# A helical minibinder against an Acidobacteriota RES domain

The starting design is a 66-residue minibinder with three helices, and it lays the first and third across its target, a RES domain-containing protein from unclassified Acidobacteriota. All structures and binding effects here are computed rather than measured, and may be mistaken.

Target sequence: MGHRPGCATSGCRADSHPIWRLQLVLVWRLSAKQYWKFDGAGAKAVGGRWNSPGYAVVYTSASASLATLEFLAHVTRMRRVRDLVLTSAELPDDMRIERIGFSDLPAGWREFPSPEYLQKIGDEWITRRASAVLAVPSAVIPQENNYLLNPNHPDFKRVRPNRPVPFPLDPRLT

Starting binder: QTSPAVKQEIQEKFYGFLNGNLSYEEVKKAWEEVKKNNPIDEEDVKYYDDALEIFKIDEEKEKKEQ

A model of the two together, with the target as the first chain:
Amino acid sequence: MGHRPGCATSGCRADSHPIWRLQLVLVWRLSAKQYWKFDGAGAKAVGGRWNSPGYAVVYTSASASLATLEFLAHVTRMRRVRDLVLTSAELPDDMRIERIGFSDLPAGWREFPSPEYLQKIGDEWITRRASAVLAVPSAVIPQENNYLLNPNHPDFKRVRPNRPVPFPLDPRLT
Amino acid sequence: QTSPAVKQEIQEKFYGFLNGNLSYEEVKKAWEEVKKNNPIDEEDVKYYDDALEIFKIDEEKEKKEQ
Repeated sequence: MGHRPGCATSGCRADSHPIWRLQLVLVWRLSAKQYWKFDGAGAKAVGGRWNSPGYAVVYTSASASLATLEFLAHVTRMRRVRDLVLTSAELPDDMRIERIGFSDLPAGWREFPSPEYLQKIGDEWITRRASAVLAVPSAVIPQENNYLLNPNHPDFKRVRPNRPVPFPLDPRLT
Repeated sequence: QTSPAVKQEIQEKFYGFLNGNLSYEEVKKAWEEVKKNNPIDEEDVKYYDDALEIFKIDEEKEKKEQ
């Protein structure tokens, strides 16, 4: 990164490379404390909407609020509250992100049980290893994205998970 | 052959462990009931038996750390 220091006070012109364009992209994950790591082990063990069992994927969301909704929607009834942590991760703004849009998806993609073809899409993306990140629409809030991260992609080392933060849920949500 | 509805039930129970909502023994019991009551592909049975063994190990590690 060759950004010039000193623009804040000297009247430097920063139009051609504004600091705003170098902002990190944040993704968010709500999890049990013992499973905060971005290794994709849970999704590998169980499968998910966008991966078959056996494929490691880290599921993250565009915001902390979406990550919370995704967690709640995934559990049909909370029988006990465990120590939850909210973990953000920084993606460099020049990281390649592949994207799935609504026009790429057939009708019914939001159904439960989730259509098997969604898992095929994710499995193929994992196997191709063309990008470490795949943006997909949320089945919960389709106007927003979840971000799938491939921990086995060479560029995954550029994903920077921050320290997990204790995140007790508001009691009205449980 | 494992139906989508059965796959969803399996996923919910196993994620219950990962989310801290269910213990290993609760997931094990639920998994035995699913296997008993539903046709499930042999590959899926093997896979989830292995995943459940991982959950057992993880729960044991969690207890030692407390």

Helix 1 supplies most of the contact. Its Q11, F14 and Y15 gather around target V46, while F17 and L18 lie against target Y35. Toward one end, binder Q8 rests on target P113; toward the other, binder N19 meets target F71 and V75. Helix 3 runs alongside, placing its Y47 and Y48 at target A45 and V46 and its D58 at target Y35. From helix 2, binder E26 forms salt bridges with target R79 and R80.

Each trial edits the binder and is compared with the baseline, the best design up to that point.

## Helix 1 and the surface around target V46

Trial 1 is Q8M+L18K. The original glutamine lies on target P113, and the leucine sits against target Y35 and G42. The pair is predicted to impair binding severely and is dropped. The variant cannot be placed reliably on the target, so there are no new contacts to read. A charged amine would be costly to shield from water between a ring and a glycine, but this trial cannot separate the edits.

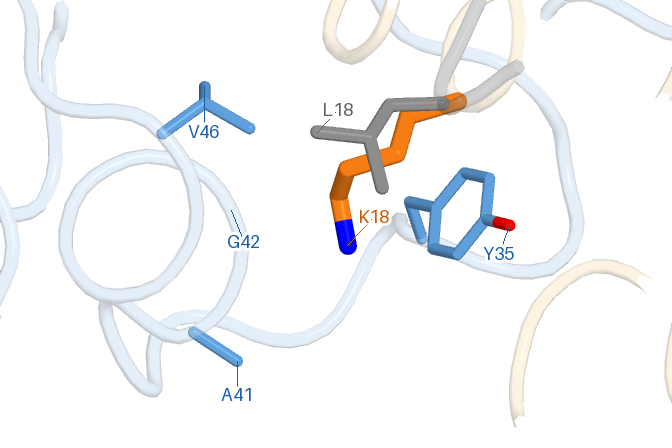
L18K beside target Y35, G42 and V46, with the old side chain in gray, the new one in orange and target residues in blue. Each close-up shows one of several predicted models, with close polar atoms joined by dashes; some don't hold up in repeat predictions, and the text doesn't count them.

Trial 2, N19R, replaces an asparagine at the end of helix 1 that touches target F71 and V75. It ranks lower than the baseline. The arginine stays on target F71 but exchanges V75 for H74, and binder Y47 loses its packing against target G54. A long, charged side chain may suit this partly nonpolar spot less well than a compact, neutral amide.

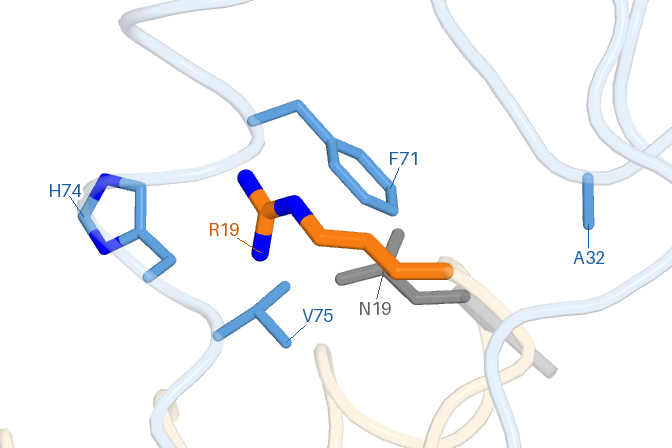
N19R with target A32, F71, H74 and V75.

In trial 3, E12I+L18A, the glutamate starts out against target T76 and the leucine against target Y35 and G42. Affinity is expected to fall sharply, and no dependable arrangement of the complex emerges. Alanine removes most of the leucine's nonpolar surface and could leave a gap, although the isoleucine may contribute too.

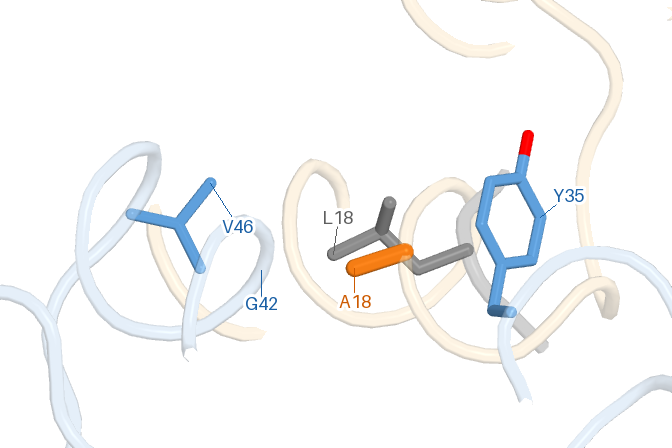
L18A next to target Y35, G42 and V46.

Trial 4 is Y15W. The tyrosine lies over target V46 and G47 and hydrogen-bonds to the G47 backbone. The edit is predicted to improve binding and joins the baseline. Tryptophan keeps that bond and covers target G42 and A43 as well as V46. Elsewhere, binder Q8 gains a hydrogen bond to the backbone of target S114, and binder Y47 stops packing against target G54. Glycine and alanine leave the surface of a helix exposed, so the likely advantage is that the broad indole covers more of it while still offering a hydrogen-bond donor.

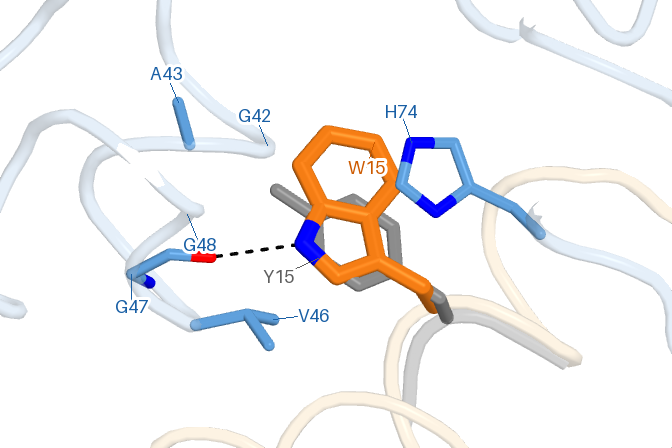
Y15W among target G42, A43, V46 and G47.

## The ends of helix 1 and its aromatic face

Trial 5, P4Q, changes a proline at the start of helix 1 that only grazes target P113 and E116. It ranks about level with the baseline, so proline stays. The glutamine lies against target E116 and hydrogen-bonds to the backbone of target S114. At the rim of an interface, such a bond may do little more than replace one to water.

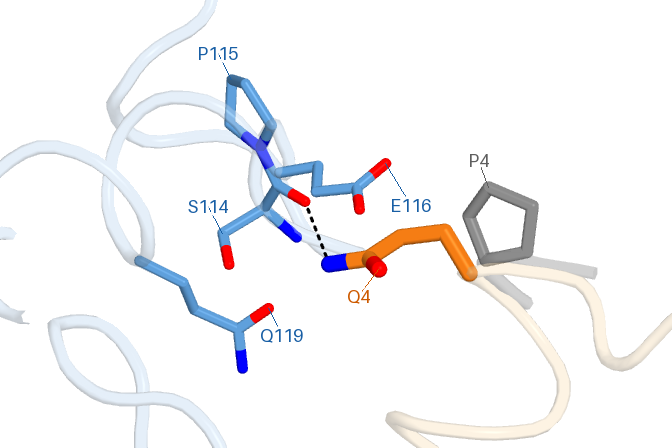
P4Q near target S114, P115, E116 and Q119.

Trial 6 is L22M, in the loop after helix 1, where the leucine leans on target R79. Predicted binding is essentially unchanged, and the edit is not kept. Methionine makes only a glancing contact with target R80, which suggests that the leucine's packing is worth little.

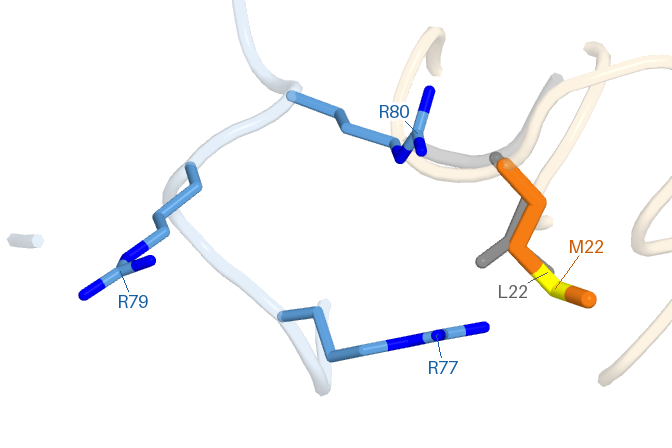
L22M beside target R77, R79 and R80.

Trial 7, F14Y+L22V, alters the phenylalanine on target V46 together with that same leucine on target R79. The variant ranks far lower, with no trustworthy placement on the target. Since position 22 has just tolerated a change, one suspects the tyrosine hydroxyl, which may lack a partner beside a valine. But the new binder valine branches close to the backbone and could strain the loop in a way methionine does not.

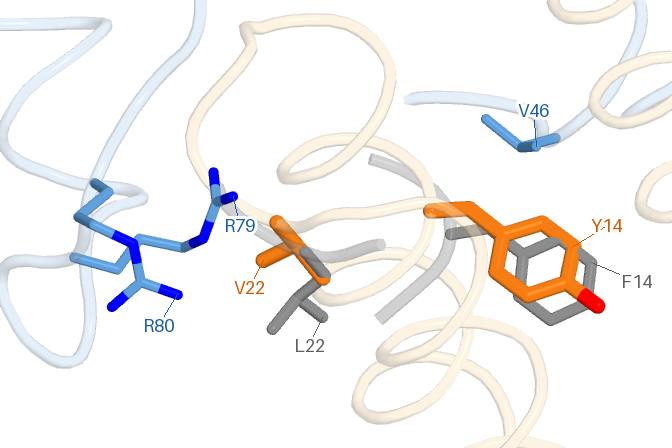
F14Y+L22V with target V46, R79 and R80.

Trial 8 is E12Q+F14E. In the current baseline the glutamate rests against target F112, and the phenylalanine is still on target V46. These edits are predicted to diminish binding greatly, and the binder's position becomes uncertain. Swapping a ring for a carboxylate beside a nonpolar side chain is the more drastic change and the likelier cause, though E12Q is not cleared.

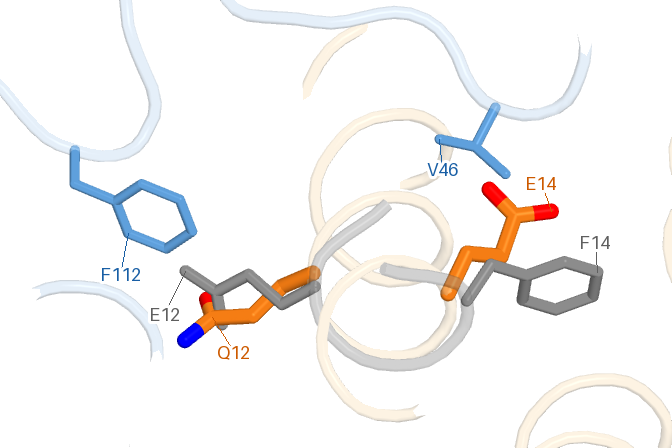
E12Q+F14E with target F112 and V46.

Trial 9, F17V+E26N, replaces a ring that lies against target Y35 and a glutamate that forms a salt bridge with target R79. It is expected to reduce affinity steeply, and the baseline stands. The modelled complex is too uncertain to inspect. Valine has less reach than phenylalanine and asparagine has no charge, so either loss, or both, could be responsible.

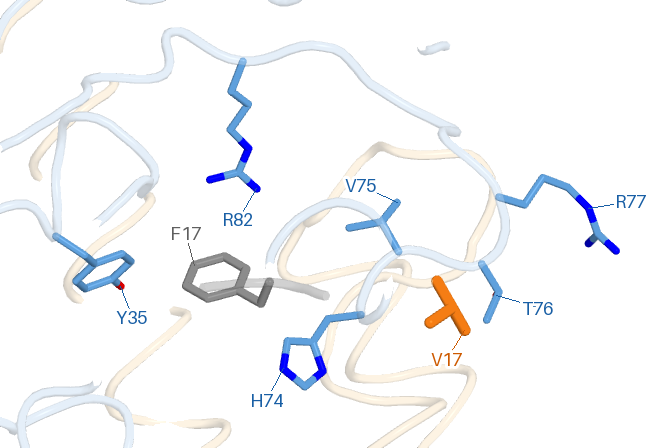
F17V laid onto the earlier design's pose, near target Y35, H74, V75 and R82.

## Around target A45, P113 and Y35

Trial 10 is A51T on helix 3, where the alanine just brushes target A45. The edit is predicted to boost binding and is carried forward with Y15W. Threonine also makes only light contact with target A45, while binder N21 loses its packing against target M78 and binder Y47 loses its hydrogen bond to the target G54 backbone. These contacts do not explain the gain.

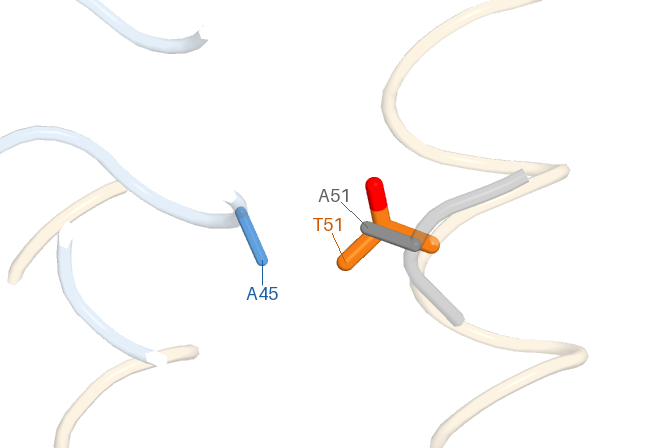
A51T opposite target A45.

Trial 11 is Q8R+G20P. The glutamine lies on target P113 and hydrogen-bonds to the target S114 backbone; the glycine, just past helix 1, sits at the edge of contact with target A32, V81 and R82. The pair ranks far below the baseline and gives no credible bound structure. Proline is a plausible culprit, because it has no backbone NH and cannot adopt many of the angles open to glycine, but the edits are not tested separately.

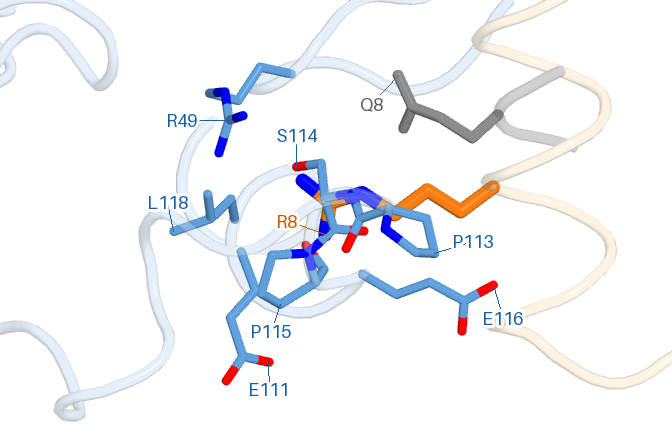
Q8R laid onto the earlier design's pose, near target R49, P113, S114 and E116.

Trial 12 makes the single edit Q8K at that glutamine beside target P113 and S114. Expected affinity hardly moves. Lysine keeps both the packing and the backbone hydrogen bond, and adds a further bond to target S114 to no evident benefit. A positive charge is apparently acceptable here, which strengthens the suspicion of G20P in trial 11.

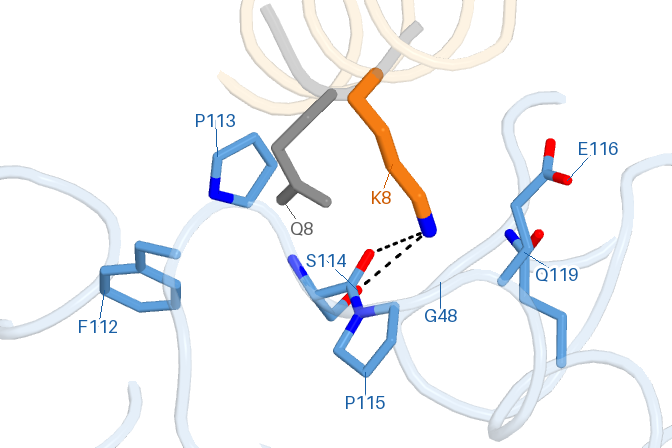
Q8K with target F112, P113, S114 and E116.

Trial 13, Q8H, puts a ring in place of the same glutamine on target P113 and S114. It ranks about the same as the baseline, and glutamine is retained. Histidine lies against target F112 and P113 and gives up the bond to S114. The site seems to accept either polar contact or extra packing without much preference.

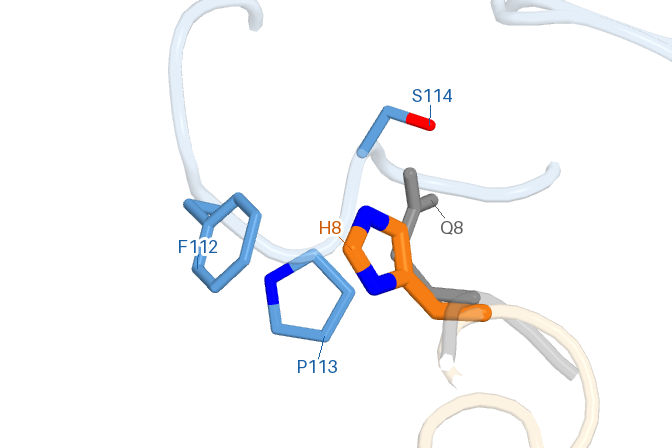
Q8H against target F112, P113 and S114.

Trial 14 is L18K alone, with the leucine now touching target Y35, G42 and V46. The edit is predicted to impair binding heavily. Of those partners, lysine holds only Y35. Binder F17 also loses target Y35, and the backbone hydrogen bond between binder D58 and target Q34 disappears, although binder E62 gains a bond to Q34. The leucine probably holds together a nonpolar cluster that lysine cannot sustain, and this edit could by itself account for trial 1.

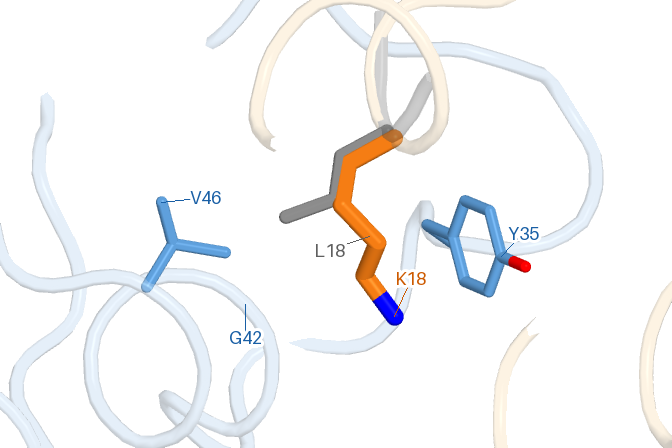
L18K with target Y35, G42 and V46.

## The binder's loop and the target's A45 to G47 stretch

Trial 15 is L22M+Y47N. The leucine by now only skims target R79. The tyrosine, on helix 3, lies against target A45 and P53 and hydrogen-bonds to the backbone of target K44 and A45. Together the edits are expected to enhance affinity, and both enter the baseline.

Asparagine keeps the bond to target A45 without the ring's packing, and binder M22 makes a backbone hydrogen bond with target R82. Binder P4 and A5 settle against target P113 and binder F17 against target R82, while binder L18 loses target V46 and binder E62 loses its salt bridge to target R82. Such scattered changes suggest that the whole binder reseats a little. The neutral result for L22M in trial 6 points toward Y47N, but that was a different baseline, so the credit stays with the pair.

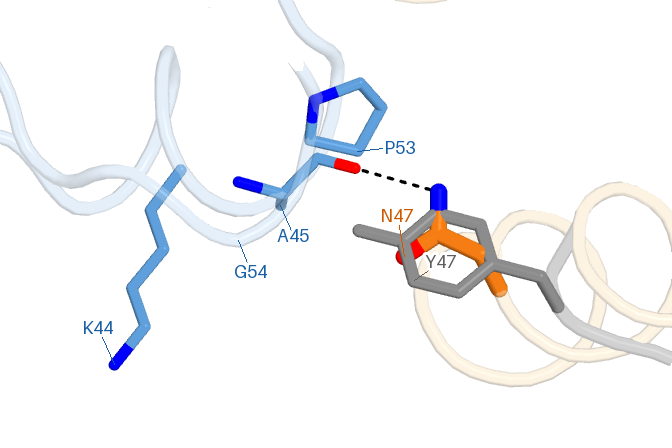
Y47N beside target K44, A45, P53 and G54.

Trial 16, Q11N+E26W, shortens a glutamine that lies across target V46 and G47 and replaces a glutamate that now has no consistent contact with the target. Predicted binding is much diminished, and the variant has no well-defined position. Asparagine may fall short of the target surface, or the bulky tryptophan may disturb helix 2 and its surroundings; the trial cannot say which.

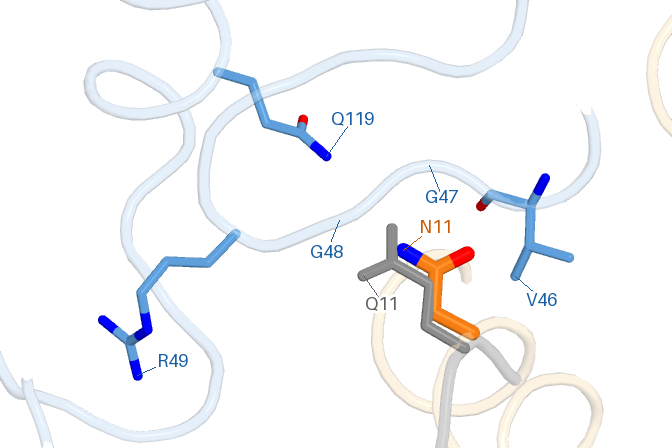
Q11N near target V46, G47, G48, R49 and Q119.

## The site between target Y35 and G42

Trial 17 applies L18K to the updated baseline. Here the leucine sits against target Y35 and G42, and its backbone hydrogen-bonds to that of target A32. The variant ranks far lower. Lysine still reaches target Y35 and G42, but the bond to A32 is gone, binder F17 loses both its packing and its backbone bond with target R82, and binder A5 leaves target P113. Reaching the same neighbors is evidently not enough, presumably because the charge and unbranched shape fit poorly.

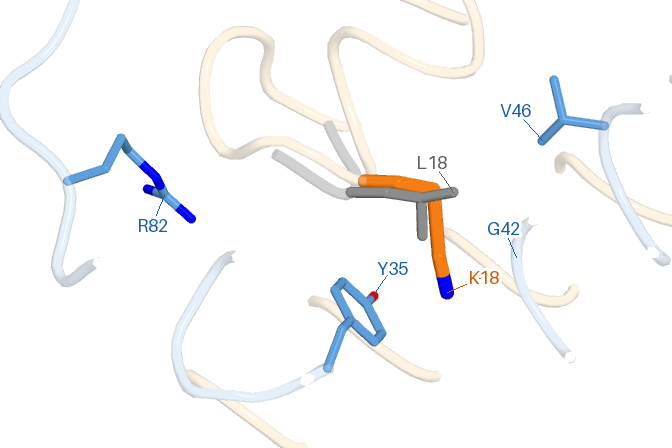
L18K among target Y35, G42, V46 and R82.

Trial 18, L18F, puts an aromatic ring in place of that leucine at target A32, Y35 and G42. It is expected to reduce affinity substantially. Phenylalanine actually touches more of the target, adding A45 and V46, yet the backbone bond to target A32 is lost, as is the one between binder G20 and target V81. Binder F17 and A5 also stop packing against target R82 and P113, respectively. The larger ring may prop the helix away from the surface, which would mean that size matters here as well as nonpolar character.

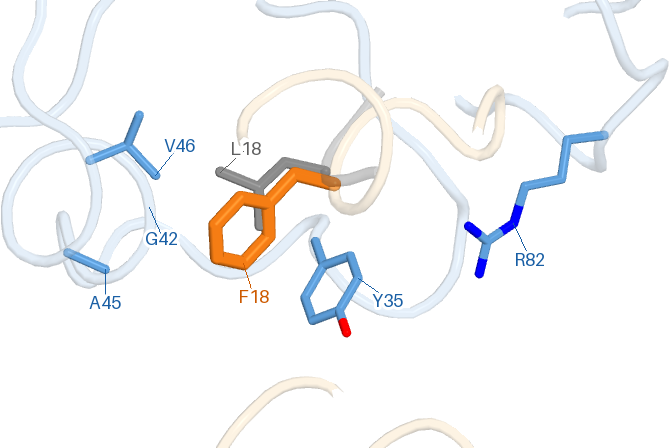
L18F with target Y35, G42, A45, V46 and R82.

Trial 19 is L18F+N19L, changing the leucine on target Y35 and G42 along with the asparagine on target F71. The pair is predicted to impair binding greatly and is not kept. This time the phenylalanine preserves the backbone bond to target A32 while touching target Y35, G42 and V46. The new leucine meets target F71 and H74, and binder W15 also reaches H74. However, the binder loses A5's packing against target P113, E62's against target R82 and D58's backbone bond with target Q34. A local fit seems to come at the expense of more distant contacts. N19L does not rescue L18F, and its own effect is unknown.

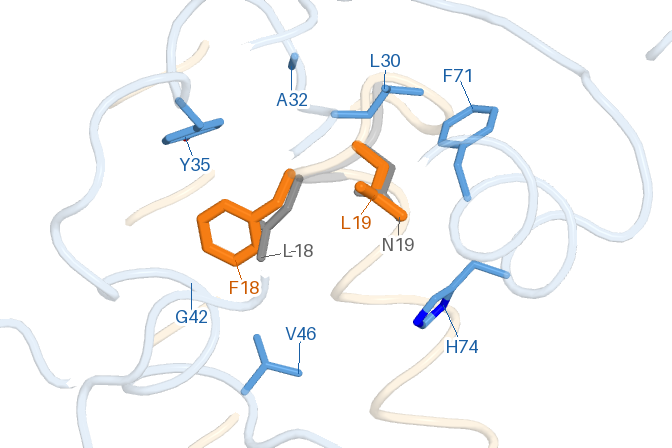
L18F+N19L among target A32, Y35, G42, V46, F71 and H74.

## The whole interface

The best design is the baseline from trial 15, Y15W+L22M+Y47N+A51T. It ranks far higher than the start, and its interface is predicted with confidence.

Final binder: QTSPAVKQEIQEKFWGFLNGNMSYEEVKKAWEEVKKNNPIDEEDVKNYDDTLEIFKIDEEKEKKEQ

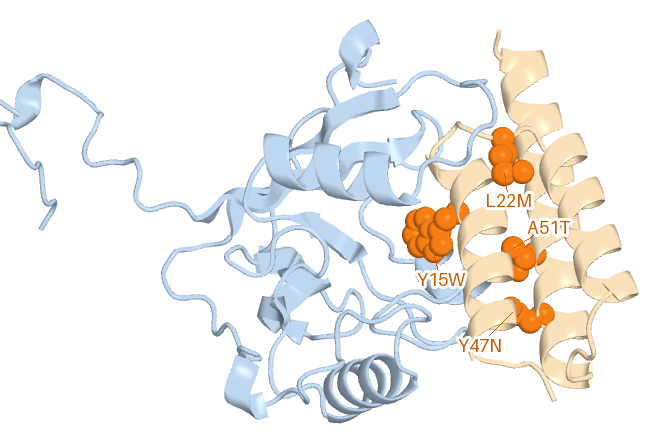
The final complex, with the target in pale blue, the binder in pale orange and the side chains that differ from the start as orange spheres.

The predictions favor a binder that covers target Y35 and the G42 to G47 stretch with a closely fitted, largely nonpolar face. The clearest preferences are tryptophan at binder position 15, which combines broad packing with a hydrogen bond to the target backbone, and leucine at 18, where both lysine and phenylalanine carry a large predicted cost. Binder Q11 and F14 on target V46, F17 on target Y35 and R82, and G20, which pairs with the backbone of target V81 and R82, are also best retained, though the evidence comes only from paired edits. At binder position 19, asparagine is favored over arginine.

On helix 3, the predictions favor small polar residues at 47 and 51, where asparagine and threonine both hydrogen-bond to the backbone of target A45 in the final model; the asparagine's benefit is seen only alongside binder M22. Binder Y48 and D58 hold target V46 and Y35 but are untested. Near target P113, binder positions 4 and 8 accept the polar substitutions tried singly, with no gain. What the predictions argue against is charge or extra bulk at position 18 and, less certainly, a polar group at 14, a smaller side chain at 11, 17 or 18, and proline at 20.